Interviewer: The target is a STAS domain-containing protein from Shewanella: MAVQVERKANFLILTFSDELNIFTVREHWEVLMALRGEPVSQLLVDVSAVTDLDTAGIQLLAWFCHQLPVEESRQFLGGDNPVVSRLVTLFSPEAPSLAAWLGNQETQ

The starting nanobody, numbered sequentially, is: QVQLQESGGGLVQAGGSLRLSCAASGNIDSIIVTGWYRQAPGKERELVASISINGRITYADSVKGRFTISRDNAKNTVYLQMNSLKPEDTAVYYCAAARFSRGVLPVNREKGYNYWGQGTQVTVSS

This is the structural model for those sequences.
């Protein structure tokens, strides 16, 4: 299922469920492309319901967050989801911008 | 700036049910997660259930299938329906809410929650 998009209060809310991987990124990308250029002050990204995540899924998330002019703040829900945290841990040394982007900043 | 008021606690026999309510007031537009924590005597406070602004729900393993969290947006109230109660469910139950901030909110950790109610006692007798 493609990413769900909601607007509540002053948030743009993206909810990913189920598979976020090489087989699903095109469906997600099509939804996210429609959001490019929209003014966004607060971005909330929920990955807590993701059951399968690969590097294609992570690259889609990184691409999208770079494309929005979210200059103030963004927050992720579900970074402690084992599916997500395992992959972030695996790629932290080789992809430090990804680790920082997904909230691995509690270190240095 | 956000006030949380719990109600619905009490004494109940094992196998019984209770429904807790958490009414929120104040600057609630900034709230992204509301949840229930509990603390039994001599134990650390633990997450019971949470519900996020987008409707995503998380349960502790110990309560899955017995407890149900829900939200009434018109009343700004979050409920915890507790069925099939056991003596080990005896604790003070706290409503908690997290506001939007930068980074990642680990929904299972109490340090991400900014606002707390005063707690309501639930006692399950055998």
């Amino acid at each position: 299922m493609a990413v769900q998009v909601e607007r509540k209060a002053n948030f743009l809310i993206l909810t990913f469920s189920d598979e976020l991987n090489i087989f699903t990124v095109r469906e997600h990308w099509e939804v996210l492309m429609a959001l490019r250029g929209e003014p966004v002050s607060q971005l909330l990204v929920d990955v807590s319901a993701v059951t399968d995540l690969d590097t294609a899924g992570i690259q889609l998330l990184a691409w999208f967050c770079h494309q929005l002019p979210v200059e103030e703040s963004r927050q992720f829900l579900g970074g402690d989801n084992p599916v997500v945290s395992r992959l972030v841990t695996l790629f932290s040394p080789e992809a430090p911008s990804l680790a920082a982007w997904l909230g691995n900043q509690e270190t240095q | 700036q956000v006030q949380l008021q719990e109600s619905g606690g009490g004494l109940v026999q094992a196998g019984g049910s209770l429904r807790l309510s958490c009414a929120a007031s104040g600057n609630i537009d900034s709230i992204i997660v509301t949840g229930w924590y509990r603390q039994a005597p001599g134990k650390e406070r633990e997450l019971v259930a949470s519900i996020s602004i987008n409707g995503r729900i998380t349960y502790a393993d110990s309560v899955k299938g017995r407890f149900t969290i829900s939200r009434d947006n018109a009343k700004n109230t979050v409920y915890l329906q507790m069925n099939s109660l056991k003596p080990e469910d005896t604790a003070v139950y706290y409503c908690a809410a997290a506001r939007f901030s930068r980074g990642v909110l680990p929904v299972n950790r109490e340090k991400g929650y900014n606002y707390w109610g005063q707690g309501t006692q639930v006692t399950v007798s055998s």

Designer: Every structure and binding change here is computed, not measured.

Interviewer: Could R56G with V107T give the nanobody a tighter hold?

Designer: No, the predicted hold is far looser. The binder's Arg56 rests against target Ala49, while its Val107 only grazes target Asp80. The mutant has no reliable pose, so the cause is unclear.

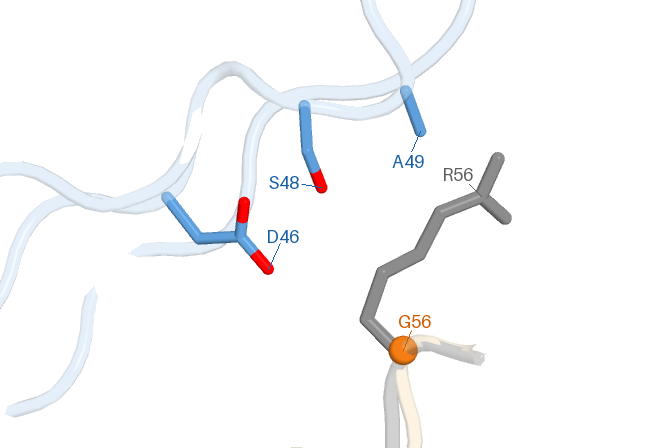
R56G overlaid on the parent's pose near Asp46, Ser48 and Ala49, with the old side chain gray, the new orange and target residues blue. Throughout, dashed lines are the polar contacts of just the one model drawn; some don't hold up in repeat predictions, and the text doesn't count them.

Interviewer: If the parent acquires S101G and P106S, which way does binding move?

Designer: Sharply upward, by prediction, making this the new parent. In CDR3, Gly101 keeps the backbone hydrogen bond to target Gln75 and adds one to Ser73. Ser106 retains proline's contact with target Asp80 and gains hydrogen bonds to that residue's backbone and to Gln105. Binder Asn108 loses its bond to Asp80, but a more flexible loop may fit better overall.

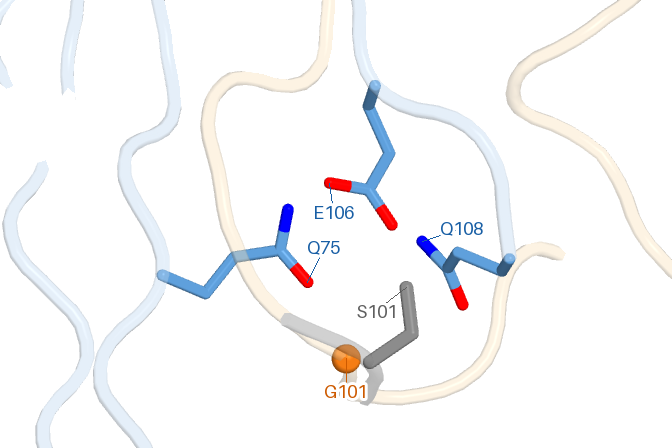
S101G beside target Gln75, Glu106 and Gln108.

Interviewer: Is R102K with L105I predicted to improve on that?

Designer: No, it's a big predicted step backward. Lys102 preserves the backbone bond to target Gln75. However, binder Leu105 pairs backbone to backbone with target Phe76, Gly78 and Gly79, and isoleucine loses Gly79. Branching near the backbone may disturb the pairing.

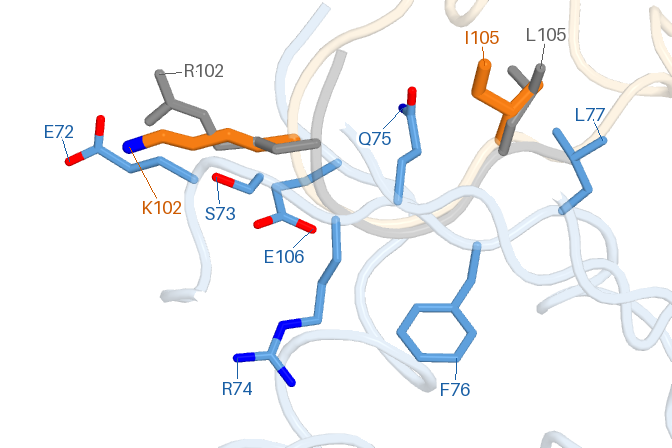
L105I and R102K near target Gln75, Phe76 and Leu77.

Interviewer: Are N54G and R56H an upgrade?

Designer: No, a computed downgrade. In CDR2, glycine gives up Asn54's hydrogen bonds to target Thr15 and Asp46. His56 stays against target Ser48 and Ala49 but lacks arginine's salt bridge to Asp46. Losing both links to that acid may be the trouble.

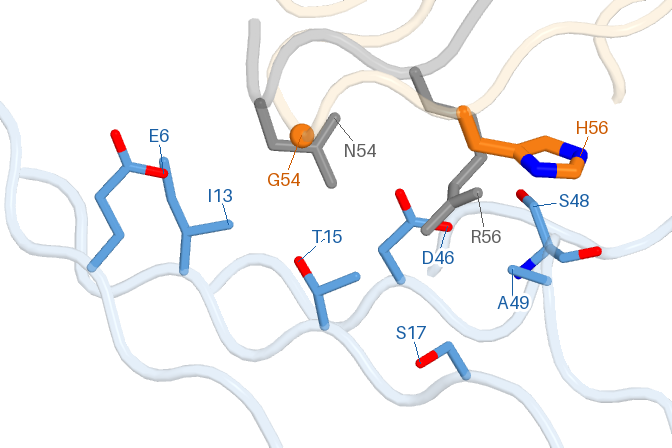
R56H and N54G near target Thr15, Asp46 and Ser48.

Interviewer: Could F100D with V104F cost some grip?

Designer: Yes, the modelled grip loosens and the pose shifts. Binder Phe100 nestles among target Phe11, Gln42 to Leu44, and Ser73 to Gln75. Aspartate, small and charged, abandons nearly all of that. Phe104 trades valine's contacts with target Phe76 and Leu102 for Leu77.

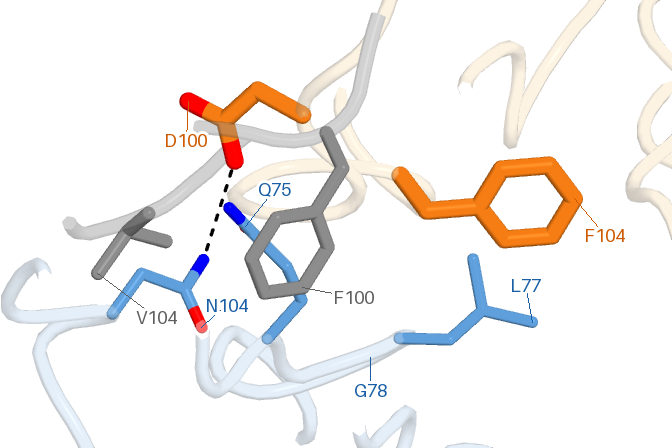
F100D and V104F near target Gln75 and Leu77, with the old binder overlaid on the new pose.

Interviewer: Claim: the S52K, G103I mutant binds better than the parent. Agree?

Designer: Disagree; it's predicted to bind far worse, with no dependable pose. Binder Ser52 only brushes target Leu77, whereas Gly103 bonds to the backbone of target Arg74 and Phe76. Such a close approach may leave no room for isoleucine.

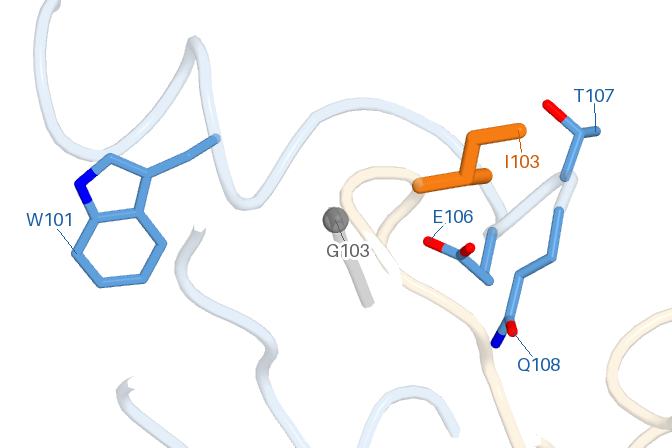
G103I overlaid on the parent's pose near target Trp101 and Glu106.

Interviewer: Could G103R with S106T tighten the hold?

Designer: No, the computed hold is much looser. Arg103 contacts target Gln75 and Thr107 but forfeits glycine's backbone pairing, probably a poor exchange. Thr106 still bonds to target Asp80 but lets go of Gly79 and Gln105.

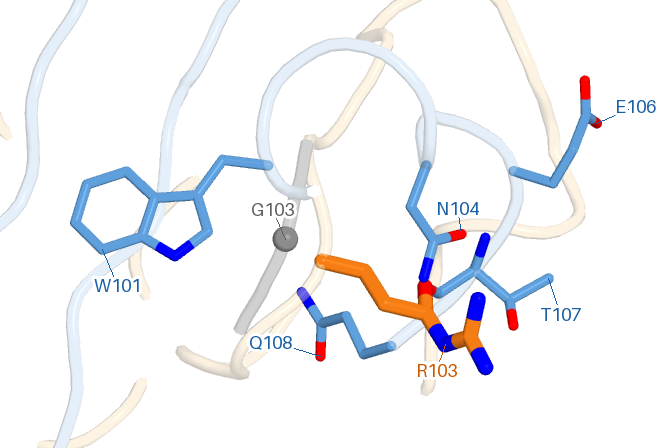
G103R near target Trp101, Glu106 and Thr107.

Interviewer: Suppose the parent gains I53F and N108W. Where does binding go?

Designer: Far downward in the prediction. Binder Ile53 lies against target Lys8 and Phe11, and Asn108 against target Asp80. Either large ring might crowd its site, but no convincing pose emerges to check.

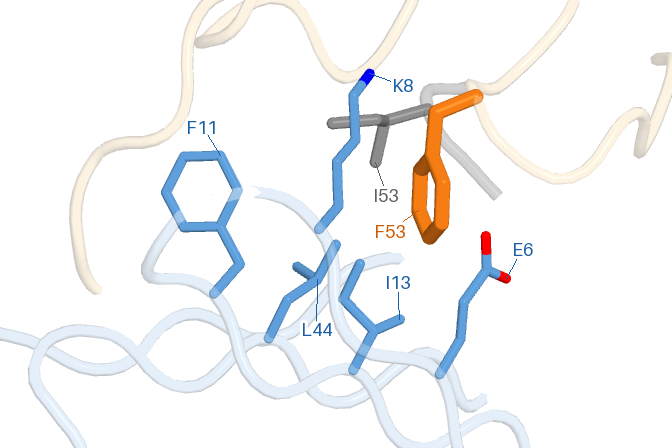
I53F near target Lys8, Phe11 and Ile13.

Interviewer: Does F100M with V104K count as an improvement?

Designer: No, a predicted step backward. Met100 keeps much of phenylalanine's footprint but misses target Leu43 and Leu44. Lys104 leaves target Phe76 and gains a backbone bond to Trp101, while neighboring Leu105 loses its bonds to target Gly78 and Gly79.

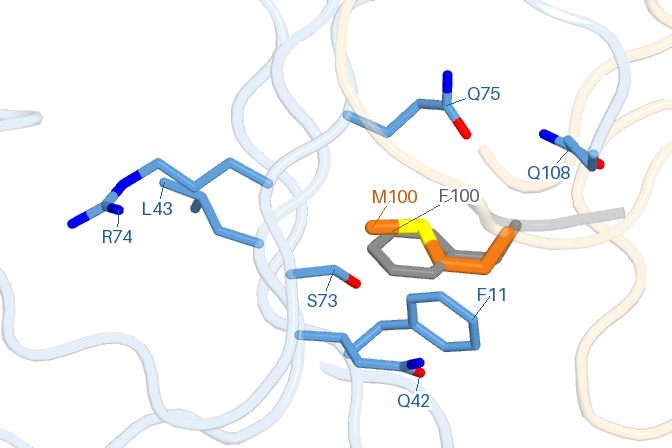
F100M among target Phe11, Gln42, Leu43 and Gln75.

Interviewer: Is G103Y plus V104I an upgrade?

Designer: No, a large modelled downgrade. Ile104 extends valine's contacts to target Gly78 and Gly79. Tyr103, though, keeps the backbone bond to target Phe76 without the one to Arg74. Again, I suspect that position needs glycine.

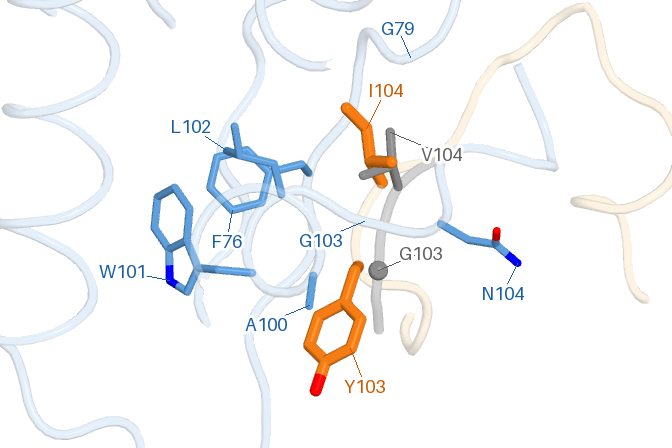
V104I and G103Y near target Phe76, Trp101 and Leu102.

Interviewer: Might R56L and G103S cost the binder its grip?

Designer: Yes, the predicted grip loosens greatly, and the pose is uncertain. Leucine cannot reproduce Arg56's polar bonds to target Asp46 and Ser48. Even serine may be too big at binder position 103, though the effects can't be separated.

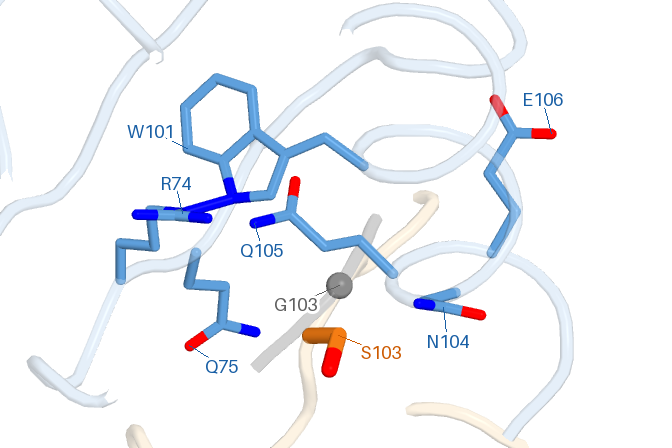
G103S near target Arg74, Gln75 and Trp101.

Interviewer: Claim: R56Y with N108G beats the parent. Your view?

Designer: Agree, it's predicted to bind better and becomes the parent. Tyr56 drops the salt bridge to target Asp46 but lies against Ser48 and Ala49, while binder Asn54 gains contact with target Ile13 and Asp46. Gly108 replaces asparagine's packing on target Asp80 with a backbone hydrogen bond, although binder Ser106 loses Asp80. The salt bridge appears dispensable, but neither mutation can claim the gain alone.

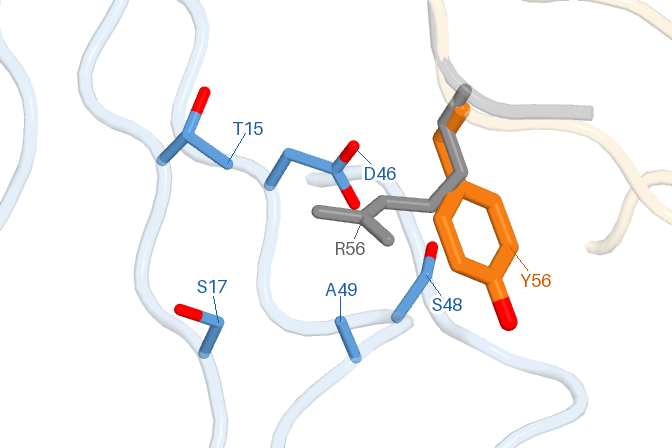
R56Y beside target Asp46, Ser48 and Ala49.

Interviewer: Could N54Y with R109K produce a tighter hold?

Designer: No, a far looser one is computed, without a trustworthy pose. Binder Arg109 has no lasting target contact, so suspicion falls on replacing Asn54. Its compact amide bonds to target Thr15 and Asp46, which tyrosine probably cannot match.

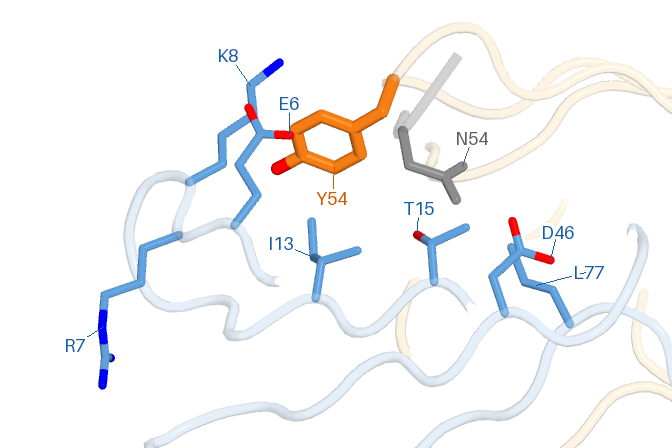
N54Y near target Ile13, Thr15 and Asp46.

Interviewer: Which direction would F100I and L105W take binding?

Designer: Steeply downward, the model says. Of phenylalanine's target partners, Ile100 retains only Phe11, Gln42 and Gln75. Trp105 still touches target Leu77 but loses leucine's backbone bonds to Gly78 and Gly79. Being hydrophobic seems insufficient without the shape.

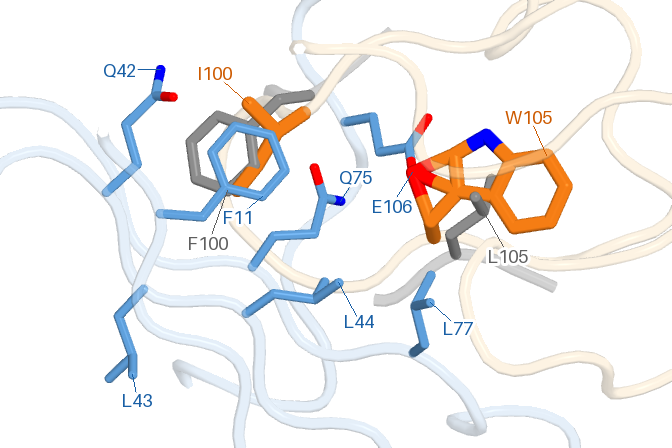
F100I and L105W near target Phe11, Gln75 and Leu77.

Interviewer: Would G103Y with L105T be an improvement?

Designer: No, a major predicted step backward. Both replaced residues bond to the backbone of target Phe76. Changing them together may undo that pairing, though no firm pose is available to show it.

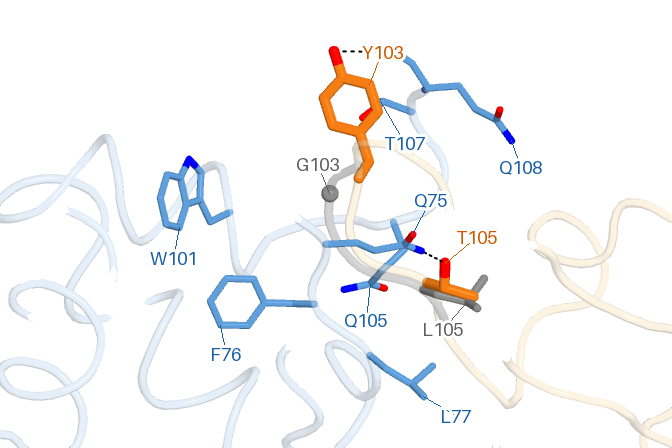
L105T and G103Y near target Gln75, Phe76 and Leu77.

Interviewer: Is the N54D, L105K mutant an upgrade?

Designer: No, a severe computed downgrade, in a different pose. Asp54 leaves target Thr15 and Asp46, forming a salt bridge with Lys8 but sitting near the like-charged Glu6. Lys105 deserts the target's Phe76 to Gly79 stretch for Glu71 and Glu72. Repulsion from Asp46 may help drive the move.

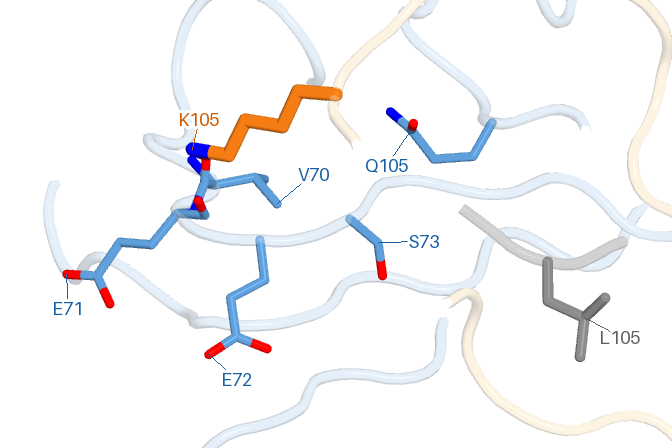
L105K near target Glu71 and Glu72, with the old binder overlaid on the new pose.

Interviewer: Could I53F with R99Q weaken the grip?

Designer: Yes, considerably, by prediction. Binder position 99 makes only glancing contact either way. Phe53 keeps target Ile13 and reaches Leu44, but loses isoleucine's contacts with Lys8 and Phe11, including a backbone bond to Lys8. The ring seems a poor fit.

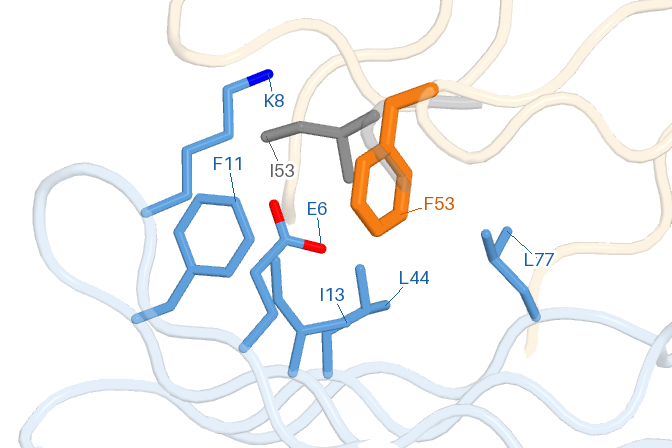
I53F near target Lys8, Phe11, Ile13 and Leu44.

Interviewer: Claim: I32L with G112T makes a better binder. Agree?

Designer: Disagree; modelled binding is far worse. In CDR1, Leu32 keeps target Leu44 and Gln75 but loses Phe11, as does binder Ile53. Thr112 lacks even glycine's faint contact with target Gln108. These modest changes don't fully explain the drop.

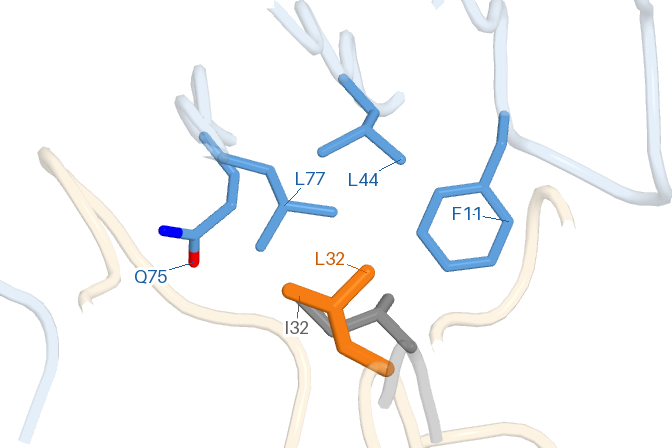
I32L near target Phe11, Leu44 and Gln75.

Interviewer: Could R102S and V104L give a tighter hold?

Designer: No, the predicted hold stays similar, so the parent stands. Ser102 keeps the bond to target Gln75, which needs only backbone. Leu104 retains target Phe76 and Leu102 and adds Leu77, Gly78, Gly79 and Val84, with no net benefit.

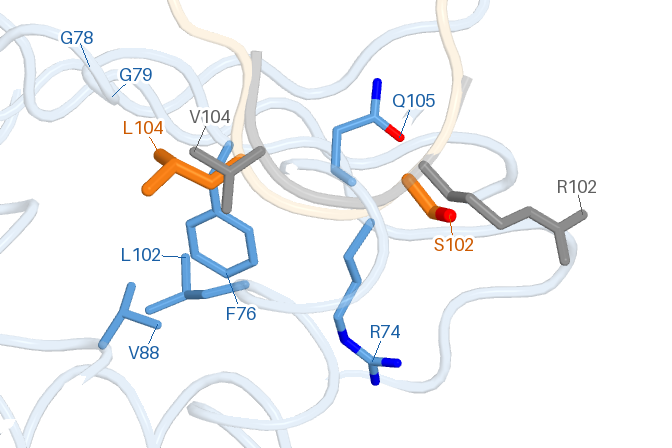
V104L and R102S near target Arg74, Phe76 and Leu102.

Interviewer: Which design comes out best?

Designer: The one carrying R56Y, S101G, P106S and N108G, predicted to bind far better than the start, with a confidently modelled interface: QVQLQESGGGLVQAGGSLRLSCAASGNIDSIIVTGWYRQAPGKERELVASISINGYITYADSVKGRFTISRDNAKNTVYLQMNSLKPEDTAVYYCAAARFGRGVLSVGREKGYNYWGQGTQVTVSS

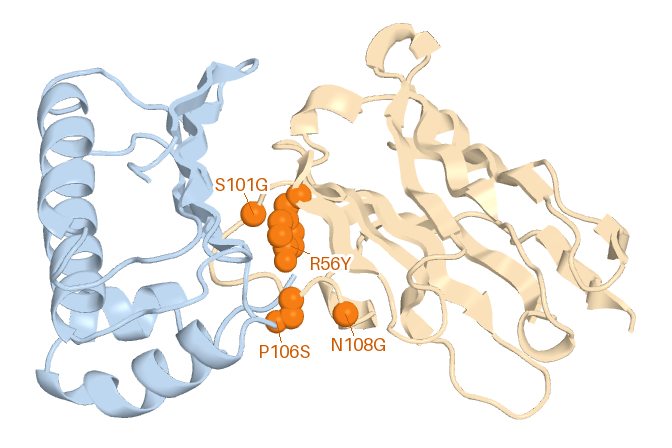
The final complex, with the target pale blue, the binder pale orange and side chains that differ from the start as orange spheres.

Interviewer: What does this target want from a binder?

Designer: The predictions favor a CDR3 whose backbone follows the target from Ser73 to Asp80. That means glycine at binder position 103 and leucine at 105, with Gly101, Ser106 and Gly108 in the best combination. Position 100 wants phenylalanine's broad ring, while 104 suits valine and seems to tolerate leucine.

Elsewhere, they favor isoleucines at 32 and 53 against target Phe11, a neutral Asn54 bonding to target Thr15 and Asp46, and Tyr56 over target Ser48 and Ala49.

They argue against any side chain at binder position 103, phenylalanine at 53, and replacing Asn54, Phe100 or Leu105. Since every mutation comes paired with another, these individual preferences remain inferences.